Student: What surface does this 94-residue minibinder cover on its target, a DUF2019 domain-containing protein from Flavobacteriaceae?

Target: MTIKDIKIALEIFEEACIKHAEATEKGDYKTANKYYTKIVKVAKFLKEENAITNLKNYLSSPFVGVRLWAGYYWLTINEQEGIKVLKEIVNSPTIHSLTAETTLSEWKRGNLKIW

Starting binder: DVEELLEEIAALVASSEEAREIVDIVRKIIAAARKPDIDEDEIDRYLMKLKRRLFRVKSRGLLSAPSLSRAMRLVYEILRKVLGGDSELLAAFQ

Tutor: A largely helical one, with exposed tyrosines at target Y29 and Y36, a hydrophobic patch around I95 and L98, and a charged stretch from E101 to K113. The structures are computed, and each binding change reflects how a prediction model rates that variant's interface, with nothing measured.

Student: What does the binder substitution F55M do?

Tutor: This candidate ranks far lower and is dropped. In helix 3, F55 rests against target P93, T94, I95 and L98, while the methionine variant cannot be placed reliably. The patch may need a broad, rigid ring.

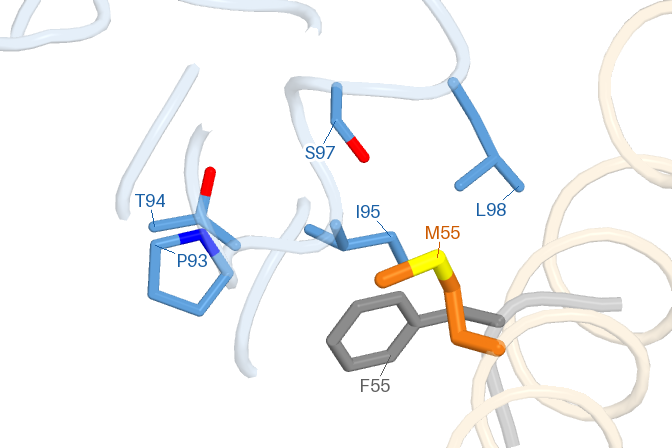
F55M laid onto the parent's pose, with the old side chain gray, the new one orange, and target P93, T94, I95 and L98 blue. Each close-up shows one of several predicted models, with close polar atoms joined by dashes; the description keeps to bonds found in a majority of the models.

Student: And Y76F, in helix 4?

Tutor: It is expected to be a stronger binder and becomes the parent sequence, the basis for comparison. Both rings contact target T102 and E106, so the hydroxyl may have been shielded from water without gaining a partner.

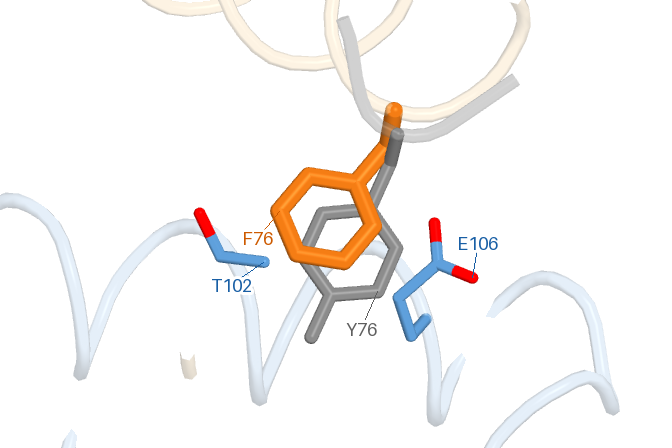
Y76F beside target T102 and E106.

Student: What about R80Q with Q94E?

Tutor: The calculation strongly disfavors the pair. Binder R80 had a salt bridge to target E106, and the terminal Q94 a backbone hydrogen bond to target T99. No dependable complex emerges. A more negative binder may suit this acidic spot poorly, but neither substitution is isolated.

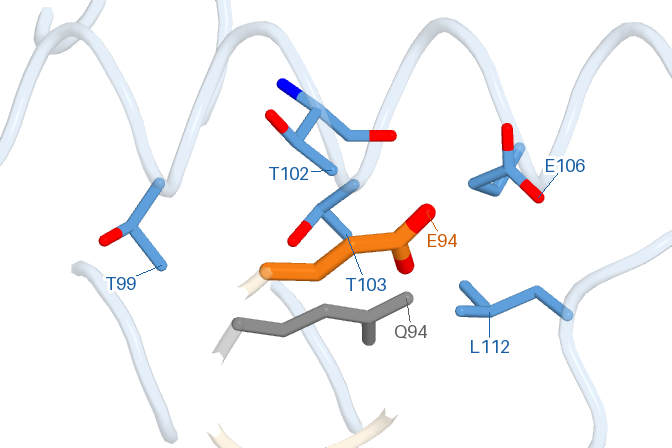
Q94E laid onto the parent's pose, near target T99, T102 and E106.

Student: How does A91H fare in helix 5?

Tutor: It ranks about level, so alanine stays. Where alanine only grazed target Y36, histidine lies against it and hydrogen-bonds to target N33. Binder A92 loses its own contact with that tyrosine, perhaps cancelling the gain.

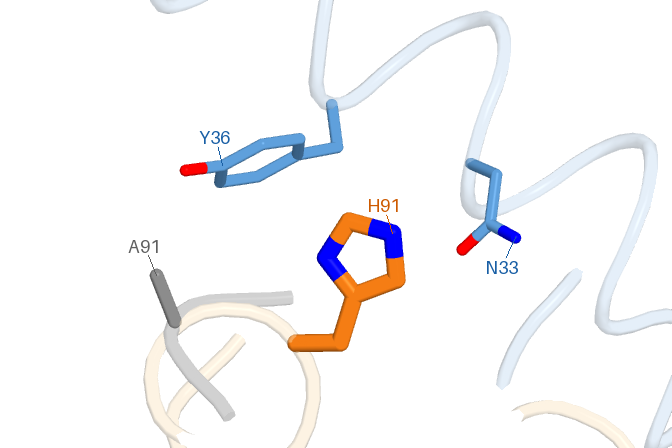
A91H beside target N33 and Y36.

Student: And R52H, in helix 3?

Tutor: It ranks far higher and joins Y76F in the parent sequence. Arginine hydrogen-bonded to the target backbone at E25. Histidine bonds to the backbone at T24 and leans on E25, still touching G27 and I95. A compact ring may fit here with less flexibility to give up.

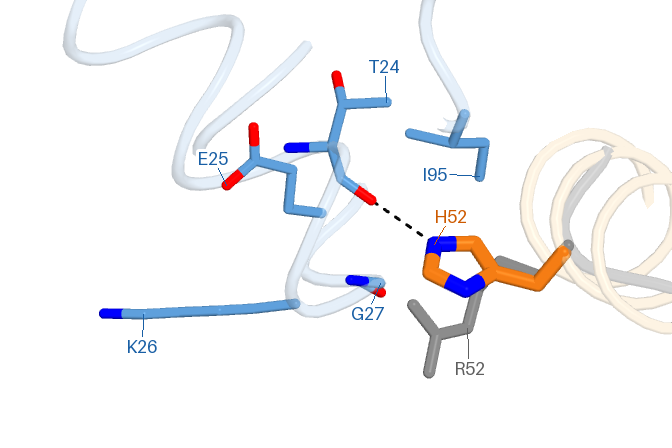
R52H among target T24, E25, G27 and I95.

Student: What happens with D86L, in a loop?

Tutor: A weaker binder is expected, so aspartate stays. Its salt bridge to target K113 disappears, and leucine finds no lasting partner. Binder A91 gains contact with target Y36, apparently too little to compensate.

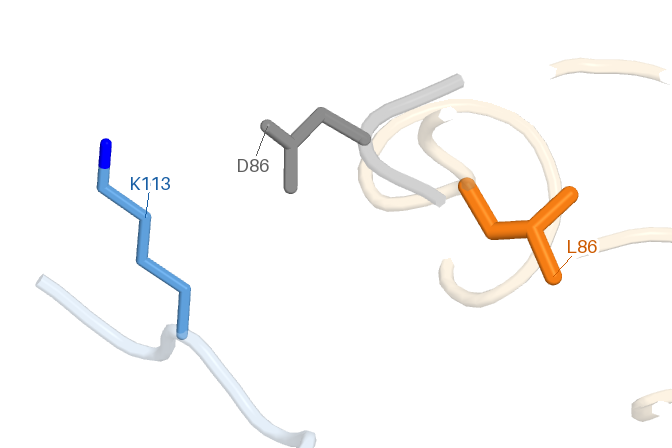
D86L near target K113.

Student: How about D41F with Q94E?

Tutor: This candidate ranks much lower. In the parent sequence, D41 of helix 3 hydrogen-bonds to target Y29, and Q94 touches target Y72 and T99. The variant's placement is too uncertain to read contacts. Both pairs containing Q94E fare badly, which casts suspicion on it without proof.

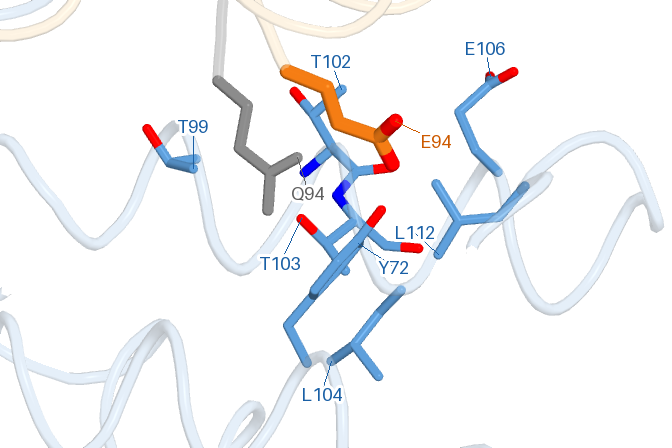
Q94E laid onto the parent's pose, near target Y72, T99 and E106.

Student: And M48F with F55Y, both in helix 3?

Tutor: The calculation disfavors them. Binder F48 trades target G27 for A32, keeping T24 and Y29. Binder Y55 adds hydrogen bonds to the target backbone at P93 and T94 and reaches L98, which binder L68 leaves. These contacts don't readily explain the decline.

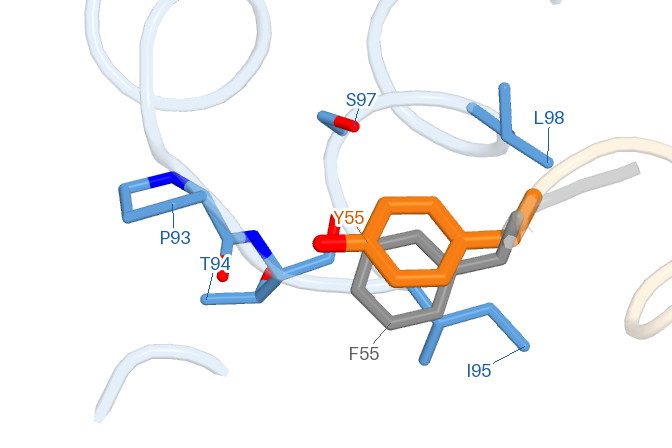
F55Y beside target P93, T94, I95 and L98.

Student: What do H52Q and R80K do together?

Tutor: They are expected to make a weaker binder. Glutamine keeps the bond to the target's T24 backbone but loses E25, and lysine fails to hold the salt bridge to target E106. Two hydrogen bonds to target T99 also go. Histidine's shape, arginine's reach or both may matter.

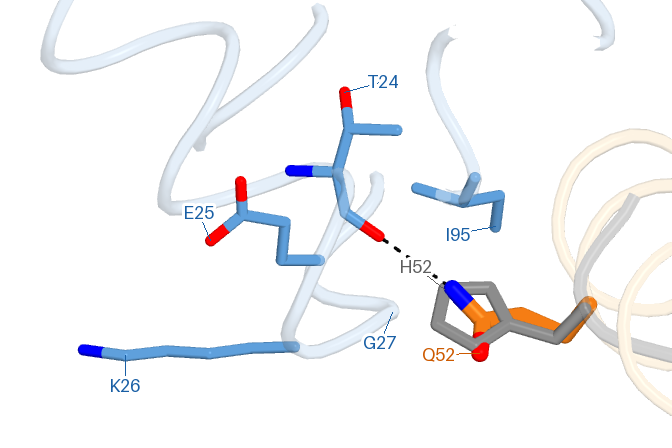
H52Q among target T24, E25, G27 and I95.

Student: What about M72R in helix 4 with A92R in helix 5?

Tutor: The calculation favors this candidate, and both enter the parent sequence. The old side chains hardly reached the target. Now R72 forms a salt bridge with target E101 and hydrogen-bonds to T102 and the L98 backbone, while binder R92 settles against target N33 and Y36. Binder L68 and S69 lose contacts, but E88 bonds to target Y36. Either arginine could supply the gain.

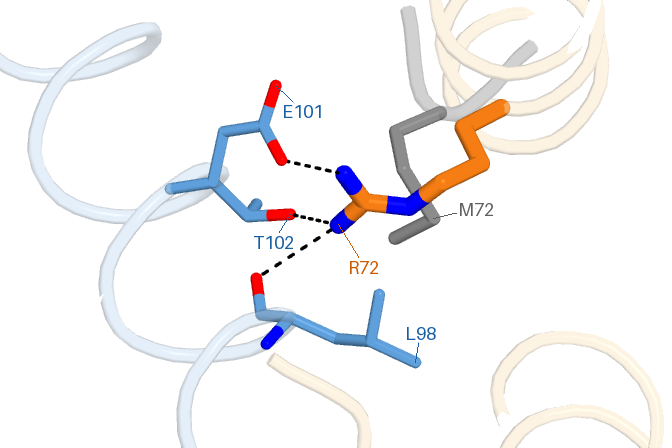
M72R beside target L98, E101 and T102.

Student: And Q94L, at the binder's end?

Tutor: The ranking hardly moves, and glutamine stays. Both residues touch target T102 and bond to T99 through their backbone, which plausibly makes the side chain replaceable by another uncharged one.

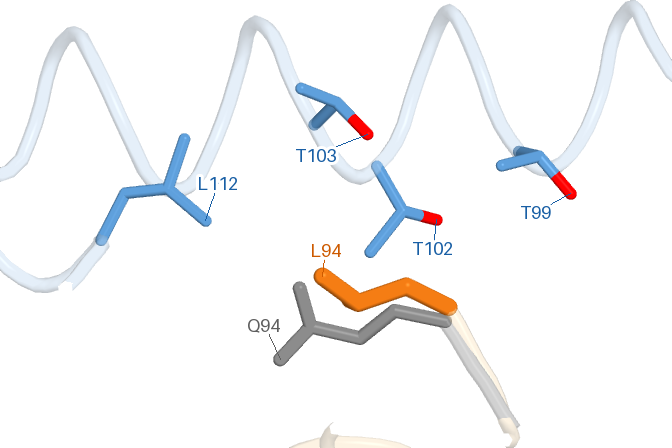
Q94L near target T99 and T102.

Student: How does R72K with R92L compare?

Tutor: It is expected to be a far weaker binder. Lysine keeps both hydrogen bonds but loses the salt bridge to target E101 and the packing against L98. Leucine still meets target N33 and Y36, while binder F76 slips off target E106. The lost bridge may contribute, though the two substitutions cannot be separated.

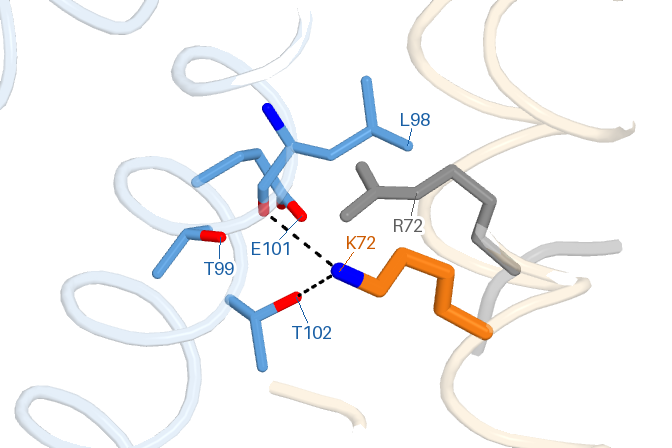
R72K beside target L98, E101 and T102.

Student: What does F55W do?

Tutor: It is neither favored nor disfavored, so phenylalanine remains. Tryptophan covers target P93, T94 and I95 as before and adds L98. That fits a preference for an aromatic ring, with no reward for extra size.

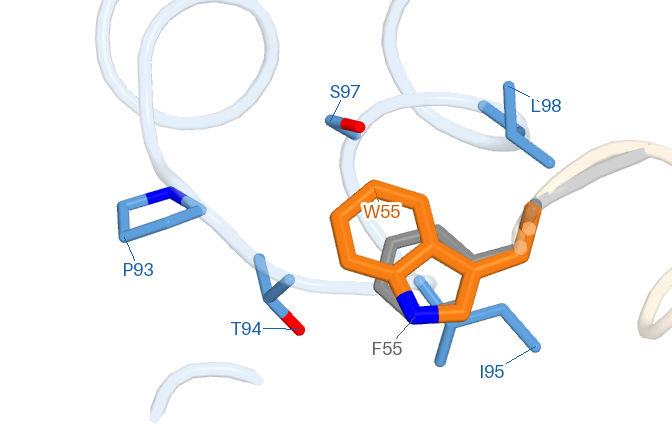
F55W beside target P93, T94, I95 and L98.

Student: And D44S, in helix 3?

Tutor: It ranks about the same and is not kept. Serine, like aspartate, touches target Y29 and hydrogen-bonds to N33, suggesting that the charge is dispensable.

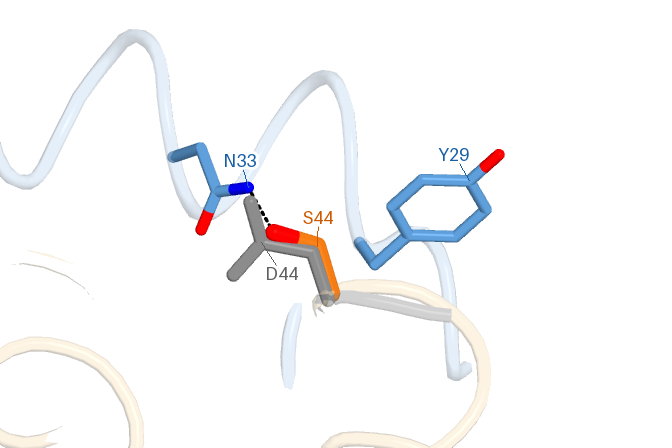
D44S beside target Y29 and N33.

Student: What about D44V with R45I?

Tutor: That candidate is heavily disfavored. Both positions still touch target Y29, but valine cannot hydrogen-bond to target N33. Binder D41 and E88 also lose their bonds to target Y29 and Y36, respectively. Adjacent beta-branched residues may additionally strain the helix.

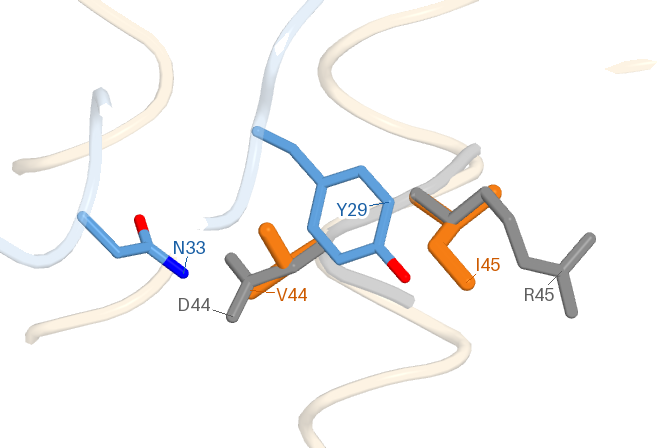
D44V and R45I beside target Y29 and N33.

Student: And R45V with L54R, also in helix 3?

Tutor: The pair ranks far lower. Binder R45 lay against target Y29, and binder L54 just brushed target L98. With no trustworthy arrangement for the variant, the cause is unclear, though replacing a leucine with a charge might disturb the binder's own packing.

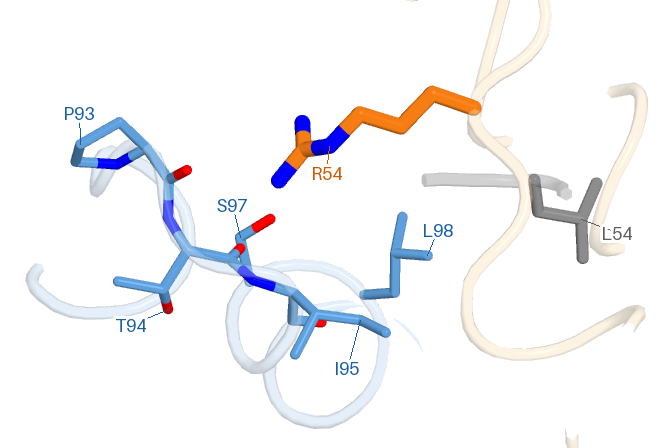
L54R laid onto the parent's pose, near target I95, S97 and L98.

Student: Which design comes out best overall?

Tutor: The one carrying R52H, M72R, Y76F and A92R. It ranks far higher than the start, and its interface is predicted with confidence.

Final binder: DVEELLEEIAALVASSEEAREIVDIVRKIIAAARKPDIDEDEIDRYLMKLKHRLFRVKSRGLLSAPSLSRARRLVFEILRKVLGGDSELLARFQ

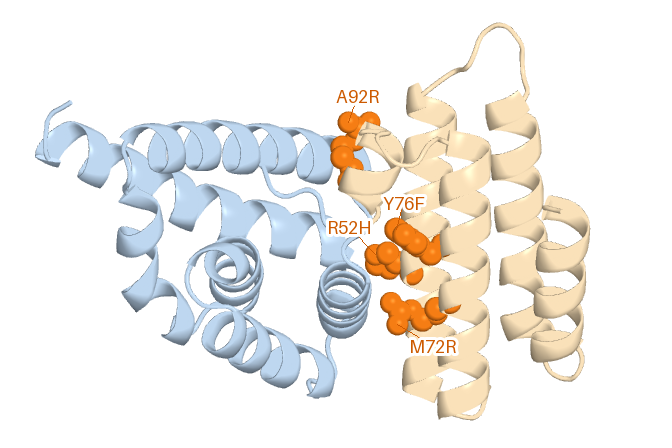
The final complex, with the target pale blue, the binder pale orange, and the R52H, M72R, Y76F and A92R side chains as orange spheres.

Student: So what does this target want from a binder?

Tutor: In helix 3, the predictions favor histidine at 52 against the target's T24 backbone, phenylalanine or tryptophan at 55 over the target's I95 patch, and a small hydrogen-bonding residue at 44 facing target N33. Further along, they favor phenylalanine at 76, arginines at 72 and 92 taken together, and salt bridges from binder R72, R80 and D86 to target E101, E106 and K113.

They disfavor methionine at 55 and leucine at 86. On the less certain evidence of paired substitutions, they also argue against glutamate at 94, beta-branched hydrophobic residues at 44 and 45, and lysine in place of a salt-bridging arginine.